# Side-chain substitutions at an antibody interface with the PKS1 carrier domain

## The sequences and the site

The target was the carrier domain of the non-reducing polyketide synthase PKS1 from Zymoseptoria tritici: SDDVGDVSIARHIIAQEMGVDISEVTDDAELAEMGMDSLMSLTILGELREKTGIDLPGTFLMTNPTLVDIENALGMRP

The starting design was an antibody Fv: VH: EVQLVESGGGVVQPGRSLRLSCAASGFTVSDSYMHWVRQAPGRGLEWVAVIEKGRNIKHYVDSVKGRFTISRDNSKNTLYLQMNSLRAEDTAVYFCASFQANFPSATAYWGQGTLVTVSS VL: DIQMTQSPSSLSASVGDRVTITCRASQSKYYLLNWYQQKPGKAPNLLIFAASNLQSGVPSRFSGSGSGTEFTLTISSLQPEDFAAYYCLQLTSSKSTFGQGTRLEIK

Modelled complex:
């Protein structure tokens, strides 16, 4: 969708840590190509745990998952 | 060839200020996590500060918060540490370092250090 | 604040010995655990990154293991050049913390 009105807290955290505009954090985003590194990925996982209580594996973001995969793992998609 | 060269160390009285510089060559400081690490004489390593790659976000060890400021000048490829309100316990060799990890690889570059002595 | 407890603080050993050094972190996730060697008057050198990955150019007698909160550096057959100080580092994109260090001395 072209409308990003109600985006998840996961997408906001990712955009903030990567220093990209929230409009770039789409269903199709390739986080590794956008500049995510191993240290950045670990920081994002820590923030996600703090905000959601869900403790994802330390390597989760290193596998370059989609935003939909991330949201599903956090229980954020119906 | 990567080099990090610190400068600006010296002997100063408590309460005074000092600015350390770290000139980098062989890589771009703005693309790296840049750190200051210090080592008091005869003591272990203490992490002091980082400036994040690509962003002007900074973190400090609690003992220096409000007194020290890490910064960089991308046009000069140089990292700085502004040290205000210096105390005797800040006496140390100060290393500039780059710690990067993009698994499965990592890099660690260190300067040779510059000595800061705070004494009356 | 994050705490790193490194042990032992000093260790005497002979050439050829197997030595182990341990670090215990106060939290179980969201950092990389690195090991450094420092000789007197020199900057530290990276030995092991992300707990168990041997840095290029480091001799294979060095190995790292562990996960969660407990990590070990092992030197399988001590050489004369290995007498040095050793540090673990809990590395994040934000705050980082060194262990207190281990001084490895010739017996």
């Amino acid at each position: 969708s072209d409308d990003v009105g109600d985006v998840s807290i996961a997408r906001h955290i990712i955009a903030q840590e990567m220093g990209v505009d929230i409009s770039e954090v789409t269903d199709d985003a390739e986080l590794a190509e956008m500049g995510m590194d191993s240290l950045m990925s670990l920081t994002i996982l820590g923030e996600l745990r703090e905000k959601t209580g869900i403790d994802l594996p330390g390597t989760f973001l290193m596998t370059n998952p989609t935003l939909v995969d991330i949201e599903n793992a956090l229980g954020m998609r119906p | 060839e990567v080099q990090l060269v610190e400068s600006g160390g010296g002997v100063v009285q408590p309460g005074r200020s000092l600015r350390l510089s770290c000139a980098a060559s062989g890589f771009t400081v703005s693309d790296s996590y840049m750190h200051w690490v210090r080592q008091a004489p005869g003591r272990g390593l203490e992490w002091v500060a980082v400036i994040e790659k690509g962003r002007n976000i900074k973190h400090y060890v609690d003992s220096v918060k409000g007194r020290f400021t890490i910064s960089r000048d991308n046009s000069k490829n140089t990292l700085y540490l502004q040290m205000n309100s210096l105390r005797a316990e800040d006496t140390a060799v100060y290393f500039c370092a780059s710690f990067q990890a993009n698994f499965p690889s990592a890099t660690a570059y260190w300067g040779q250090g510059t000595l800061v002595t705070v004494s009356s | 604040d994050i705490q790193m407890t490194q042990s032992p603080s000093s260790l005497s050993a002979s050439v050829g010995d197997r030595v182990t050094i341990t670090c215990r972190a106060s939290q179980s996730k969201y950092y990389l655990l690195n090991w450094y060697q420092q000789k007197p008057g020199k900057a530290p050198n990276l030995l092991i990154f992300a707990a168990s990955n041997l840095q290029s150019g480091v001799p294979s007698r060095f190995s790292g293991s562990g996960s969660g909160t407990e990590f070990t550096l092992t030197i399988s057959s001590l050489q004369p050049e290995d007498f040095a100080a050793y540090y673990c580092l809990q590395l994040t994109s934000s705050k980082s913390t060194f262990g207190q260090g281990t001084r490895l001395e010739i017996k």

No experiments informed this work: both the structures and the effects on binding were computed. Numbering runs sequentially along each chain rather than following an antibody scheme. Residues labelled heavy or light belong to the antibody.

The site centred on target Asp37 and the helical stretch after it, which presented Ser38, Leu39, Met40, Leu42, Thr43, Leu45, Gly46 and Arg49. Target Gln16 and Glu17 lay on one flank, and the loop carrying target Asp55 and Leu56 on the other. The heavy chain met the Glu17 flank and the start of the helix, while the light chain continued along the helix to the Asp55 loop.

## The tyrosines of CDR-H1 and CDR-L1

Heavy Tyr33Leu replaced a CDR-H1 residue that hydrogen-bonded to target Asp37 and lay against both Asp37 and Leu39. The variant showed far poorer predicted binding. It could not be placed reliably on the target, so its contacts were unknown. Leucine is hydrophobic but has neither a ring nor a side-chain hydrogen-bond donor, and it probably left the aspartate without a partner.

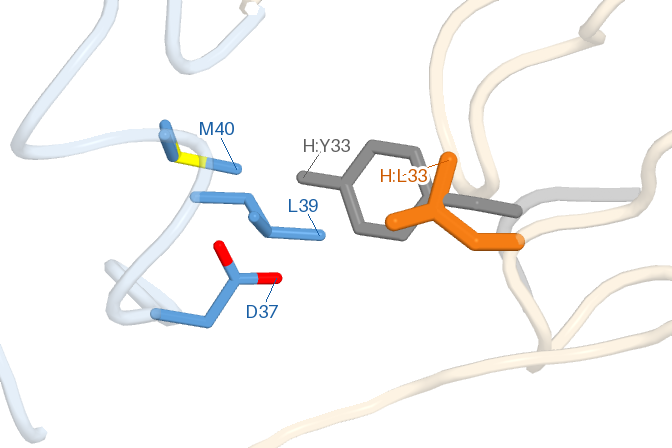
Heavy Tyr33Leu, laid onto the earlier pose, near target Asp37, Leu39 and Met40, with the old side chain gray, the new one orange and target residues blue. Throughout, dashed lines are the polar contacts of just the one model drawn; some don't hold up in repeat predictions, and the text doesn't count them.

Heavy Tyr33Trp offered the same two target residues a larger ring. Engineered into the starting design, it roughly preserved predicted binding and was not retained. The tryptophan still hydrogen-bonded to target Asp37 and touched Leu39. Elsewhere, heavy Phe103 and light Leu32 reached target Met62, while heavy Arg55 lost contacts with target Gln16 and Glu17. Position 33 therefore seemed to suit an aromatic ring bearing a donor.

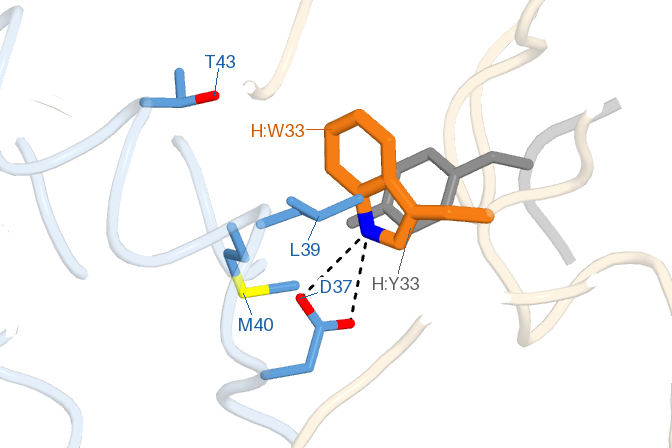
Heavy Tyr33Trp with target Asp37, Leu39, Met40 and Thr43.

Light Tyr30Arg altered a CDR-L1 residue that rested on target Leu45, Gly46 and Arg49 and hydrogen-bonded to Asp55 and the backbone of Leu56. The predictions classed it as affinity-reducing, and gave no dependable pose. Arginine could in principle pair with target Asp55, but it probably fitted the helix surface less well than a ring and brought a positive charge close to target Arg49.

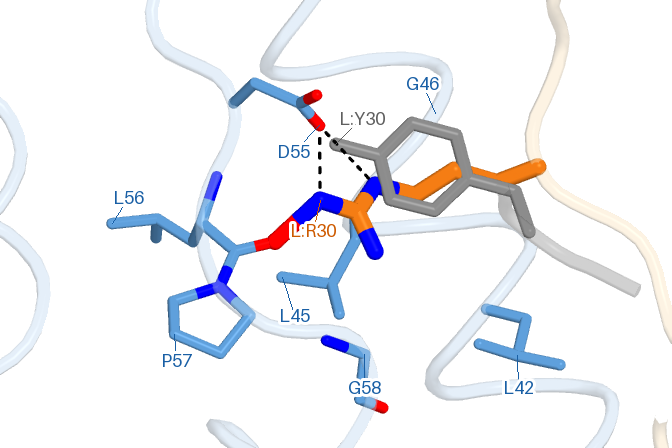
Light Tyr30Arg with target Leu42, Leu45, Gly46 and the Asp55 to Gly58 loop.

## The heavy loops and CDR-L3 between Glu17 and Thr43

Heavy Arg55Trp/Phe103Lys changed two loops. In CDR-H2, heavy Arg55 had formed a salt bridge with target Glu17 and a hydrogen bond to the Gln16 backbone; in CDR-H3, heavy Phe103 had bonded to target Ser38 through its own backbone. The variant showed much poorer computed binding, and its position on the target was uncertain. Losing the charge pair or placing lysine in a formerly hydrophobic position could each have been responsible.

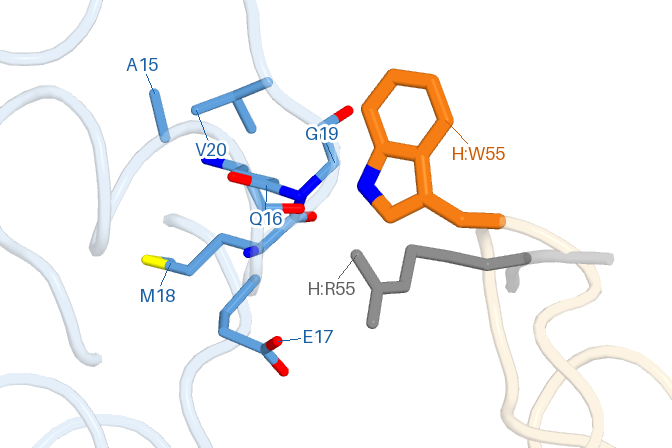
Heavy Arg55Trp, laid onto the earlier pose, beside target Ala15 to Val20.

Heavy Tyr33Arg/light Ser93Lys replaced the tyrosine at target Asp37 and a CDR-L3 serine that touched target Leu39 and hydrogen-bonded to Thr43. Together, the substitutions greatly loosened predicted binding, leaving no trustworthy model of the contacts. Positive charge was evidently not enough, even near acidic residues. Loss of the ring at heavy position 33 would agree with the leucine result, although the lysine may also have contributed.

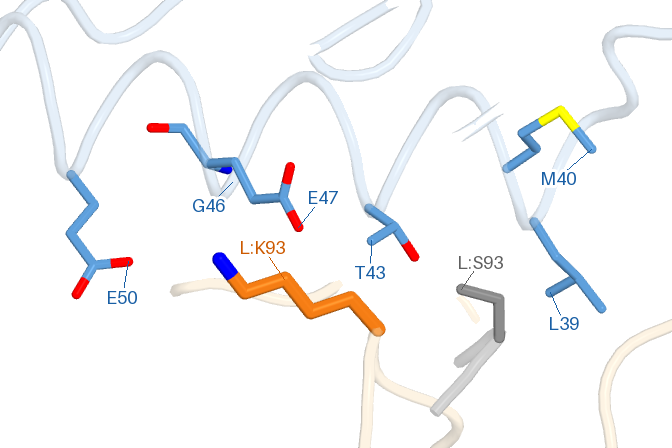
Light Ser93Lys, laid onto the earlier pose, near target Leu39, Met40, Thr43, Glu47 and Glu50.

Heavy Asn102His/light Leu91Arg exchanged a CDR-H3 residue lying against target Asp37 and a CDR-L3 residue lying against target Leu39. The pair was predicted to be strongly affinity-reducing, with no well-defined complex. Forcing a charged group against a leucine was a plausible cause, but the histidine's effect could not be separated from it.

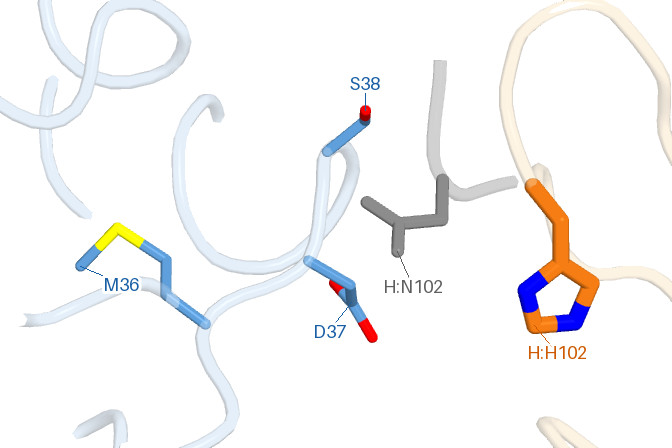
Heavy Asn102His, laid onto the earlier pose, with target Met36, Asp37 and Ser38.

Heavy Arg55Lys/light Ser93Leu altered the partner of target Gln16 and Glu17 along with the serine at target Leu39 and Thr43. The variant showed essentially unchanged predicted binding and was set aside. The lysine hydrogen-bonded to the backbones of target Gln16 and Glu17 without the salt bridge, and the leucine covered target Leu39 and Thr43 without the hydrogen bond. Light Tyr30 also reached target Gly58, while light Lys29 lost its salt bridge to target Asp55. New packing may have offset the lost polar contacts.

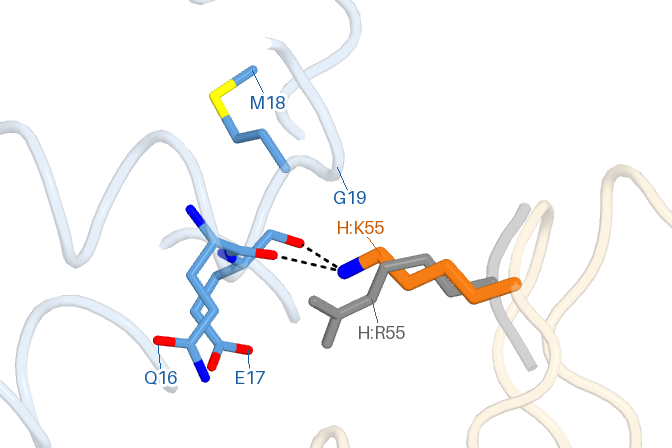
Heavy Arg55Lys with target Gln16, Glu17, Met18 and Gly19.

Light Leu91Val/Ser93Asp changed both CDR-L3 residues that touched target Leu39. Introduced into the best design so far, still the starting sequence, the pair loosened computed binding and yielded no reliable pose. Valine may have been too short to maintain the contact, and aspartate may have been poorly suited to a largely nonpolar patch on an acidic domain.

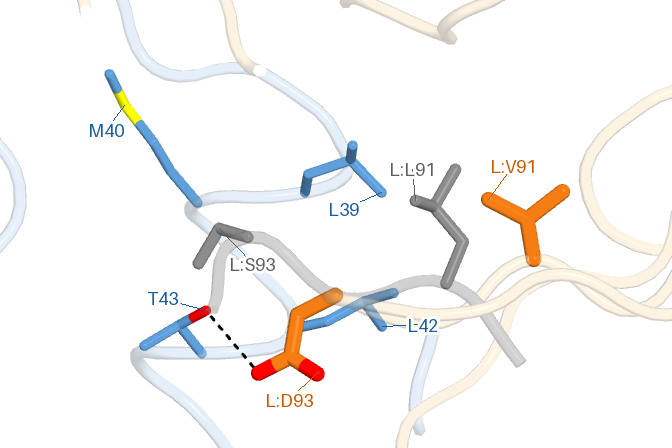
Light Leu91Val/Ser93Asp with target Leu39, Met40, Leu42 and Thr43.

Heavy Ala101Ser added a hydroxyl to a CDR-H3 residue that shared a backbone-to-backbone hydrogen bond with target Ser38. It was classed as affinity-reducing in the predictions, and its placement was unresolved. Serine can make the same backbone bond, so the contacts did not explain the loss.

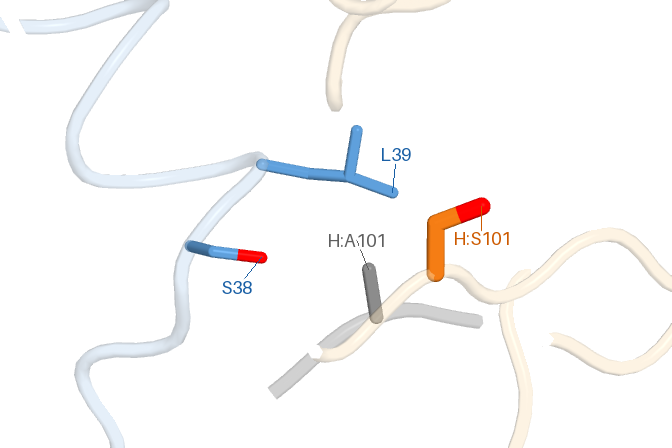
Heavy Ala101Ser with target Ser38 and Leu39.

Heavy Lys53Glu reversed the charge of a CDR-H2 residue that formed a salt bridge with target Asp37 and lay along Met40. The variant showed poorer predicted binding. Although no convincing pose emerged, the likely reason was that attraction to the aspartate had become repulsion.

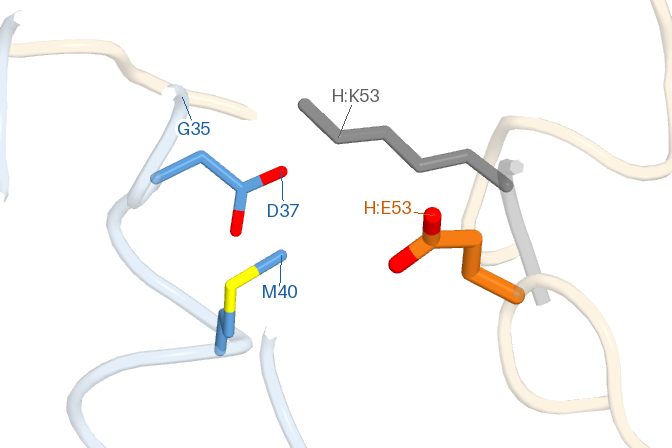
Heavy Lys53Glu with target Gly35, Asp37 and Met40.

Heavy Asn102Pro/Phe103Trp replaced adjacent CDR-H3 residues that contacted target Asp37 and Ser38, respectively. The substitutions weakened modelled binding, and the new contacts could not be established. Proline restricts the backbone and tryptophan adds bulk, so either might have disturbed the loop's hydrogen bonds to target Ser38.

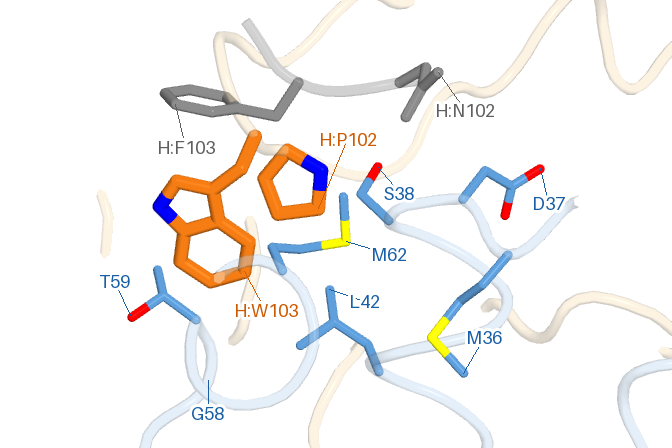
Heavy Asn102Pro/Phe103Trp near target Met36, Asp37, Ser38, Leu42 and Met62.

## The Asp37 and Asp55 regions and the helix between them

Heavy Lys53Asn/light Tyr30Leu removed the lysine paired with target Asp37 and the tyrosine spanning target Leu45, Gly46, Arg49, Asp55 and Leu56. The combination was predicted to be affinity-reducing and had no settled pose. Asparagine cannot form a salt bridge, and leucine cannot reproduce the tyrosine's hydroxyl bonds, so both may have contributed.

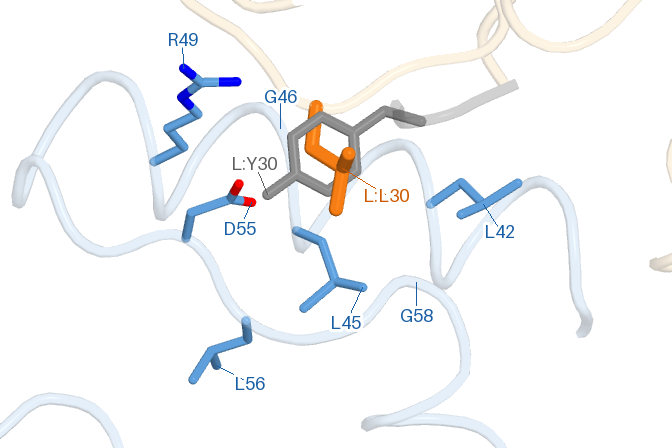
Light Tyr30Leu with target Leu42, Leu45, Gly46, Arg49, Asp55, Leu56 and Gly58.

Heavy Phe103Ile/light Ser93Arg changed the residue whose backbone bonded to target Ser38 and the serine that met target Leu39 and Thr43. The variant showed better predicted binding and became the best design so far. The isoleucine kept the backbone bond and added close contact with target Ser38. The arginine stretched across target Met40 and Thr43 to Glu17, forming a salt bridge and a hydrogen bond to its backbone. An unfavorable approach between heavy Glu52 and target Glu17 also disappeared. These changes offered a reasonable explanation, but neither substitution could be credited alone.

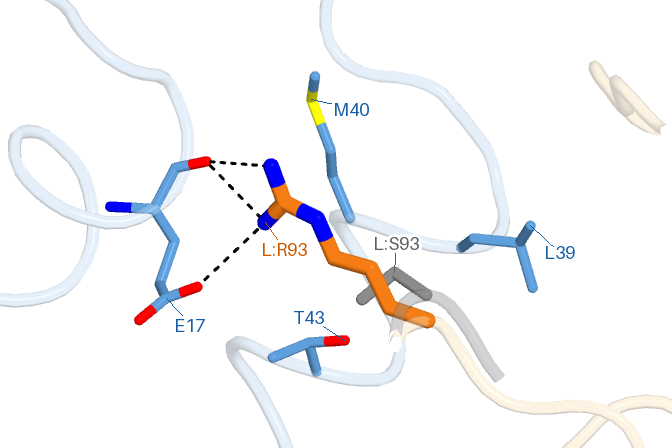
Light Ser93Arg with target Glu17, Leu39, Met40 and Thr43.

Light Ser28Leu/Tyr30Thr combined a change at a CDR-L1 residue with no steady target contact and a shortening of the tyrosine that bridged the target helix and the Asp55 loop. Built into the new best design, the pair sharply loosened predicted binding, and the complex was poorly determined. Threonine retains a hydroxyl but was probably too short to deliver it to the loop. An effect of the leucine could not be excluded.

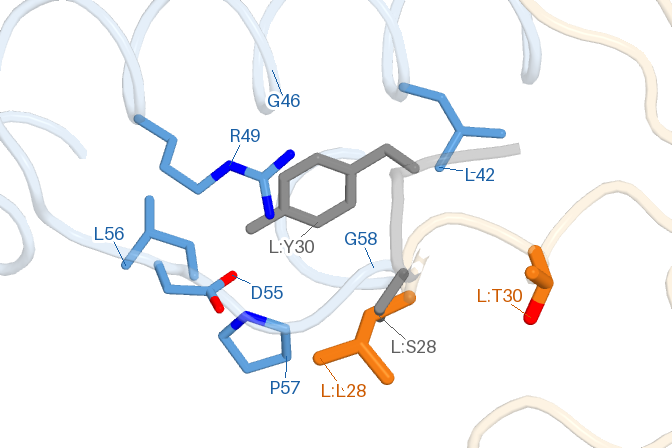
Light Ser28Leu/Tyr30Thr, laid onto the earlier pose, near target Leu42, Gly46, Arg49, Asp55 and Leu56.

Light Lys29Gly removed a CDR-L1 side chain that had initially paired with target Asp55 but, in the best design so far, only grazed target Arg49. It was classed as affinity-enhancing in the predictions and was carried forward. The glycine made similarly marginal contact, so no new interaction explained the gain. Removing a positive charge near target Arg49, or freeing the backbone next to light Tyr30, may have helped.

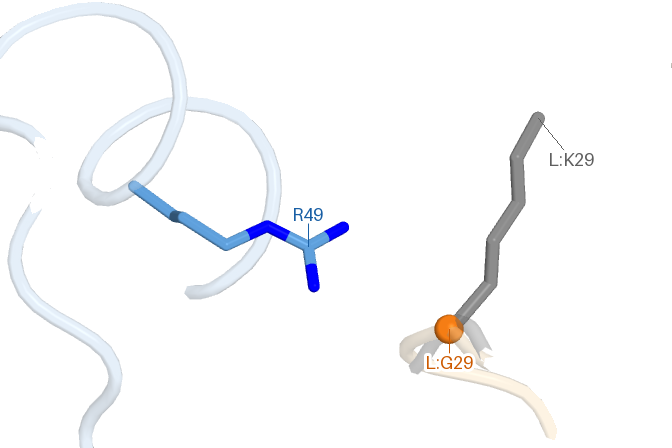
Light Lys29Gly with target Arg49.

Light Tyr30Gln/Arg93Ala replaced two extensively engaged residues. The tyrosine now touched target Leu42 and Gly58 in addition to its earlier partners, while the arginine paired with target Glu17 and lay over Leu39 and Met40. The variant showed far poorer computed binding and could not be positioned with confidence. Glutamine lacks the ring's broad surface and alanine gives up both reach and charge, so both sides of the interface probably suffered.

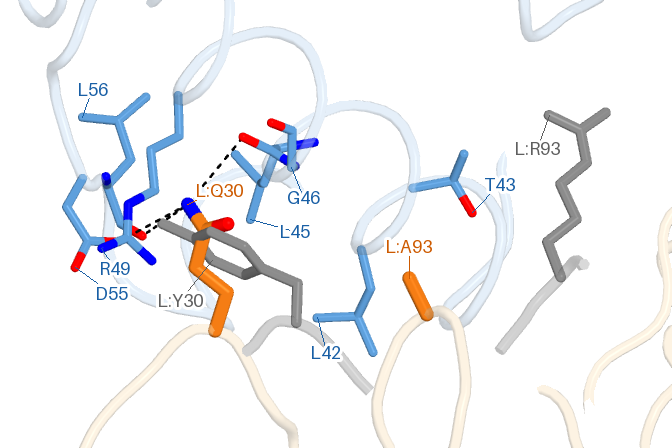
Light Tyr30Gln/Arg93Ala near target Leu42, Thr43, Leu45, Gly46, Arg49, Asp55 and Leu56.

Heavy Ala101Thr/light Arg93Leu enlarged the backbone partner of target Ser38 and replaced the arginine bound to target Glu17. Engineered into the best design so far, the pair approximately preserved predicted binding and was not adopted. The threonine kept the backbone bond and also pressed against target Ser38. The leucine lost Glu17 but covered target Leu39, Met40 and Thr43, and heavy Ile103 reached target Met62. The salt bridge was thus apparently dispensable when more packing was available.

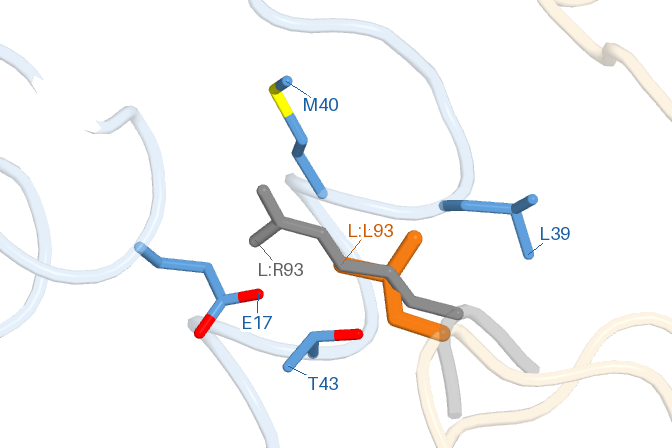
Light Arg93Leu with target Glu17, Leu39, Met40 and Thr43.

Heavy Ala101Asn placed an amide side chain on the same backbone partner of target Ser38. It was predicted to be affinity-neutral and was not kept. The backbone bond persisted and nothing was added, suggesting that this position acted mainly through its main chain. That left the earlier loss with serine, tested in the starting design, unexplained.

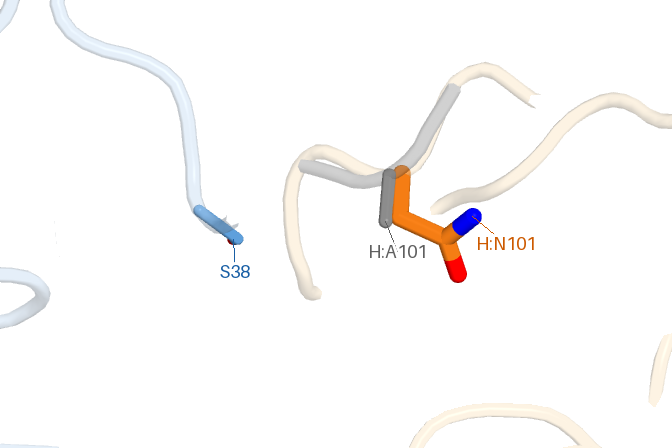
Heavy Ala101Asn with target Ser38.

## The resulting design and the needs of the site

The best design overall carried heavy Phe103Ile, light Lys29Gly and light Ser93Arg: VH: EVQLVESGGGVVQPGRSLRLSCAASGFTVSDSYMHWVRQAPGRGLEWVAVIEKGRNIKHYVDSVKGRFTISRDNSKNTLYLQMNSLRAEDTAVYFCASFQANIPSATAYWGQGTLVTVSS VL: DIQMTQSPSSLSASVGDRVTITCRASQSGYYLLNWYQQKPGKAPNLLIFAASNLQSGVPSRFSGSGSGTEFTLTISSLQPEDFAAYYCLQLTRSKSTFGQGTRLEIK

Its predicted binding was far better than that of the starting design, although the modelled interface was only moderately certain.

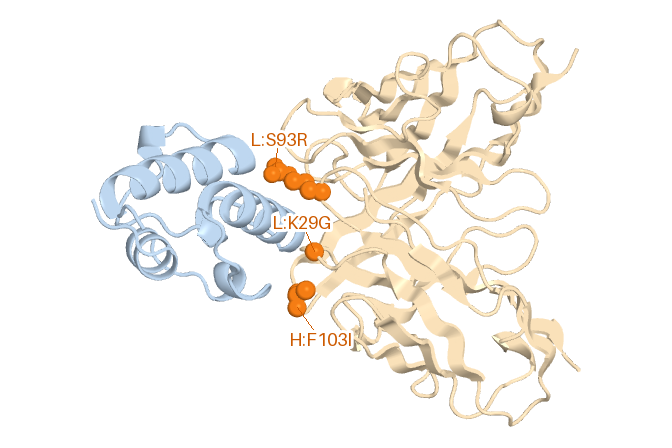
The whole final complex, with the target pale blue, the antibody pale orange and the side chains that differ from the start as orange spheres.

The predictions favored two aromatic anchors. Heavy position 33 suited a ring with a donor for target Asp37, either tyrosine or tryptophan. Light position 30 suited tyrosine, which lay along the target helix and bonded to the Asp55 loop. Every variant that replaced it fared worse, though only arginine was tested alone.

Between these anchors, the models favored lysine at heavy 53 for target Asp37, leucines at light 32 and 91 around target Leu39, and a CDR-H3 whose backbone at heavy 101 and 103 bonded to target Ser38. Heavy 101 accepted alanine, threonine or asparagine, and isoleucine served at heavy 103. Toward target Glu17, they favored a basic residue at heavy 55 and, at light 93, a side chain able to cover target Leu39 and Met40. Arginine there also reached the glutamate, while leucine was comparable when paired with threonine at heavy 101. At light 29, glycine was preferred to lysine.

The predictions argued against removing either aromatic ring, placing an acid opposite target Asp37 and using serine at heavy 101. Less firmly, because the evidence came from paired substitutions, they disfavored a charged or shortened residue at light 91, an acid at light 93 and proline at heavy 102.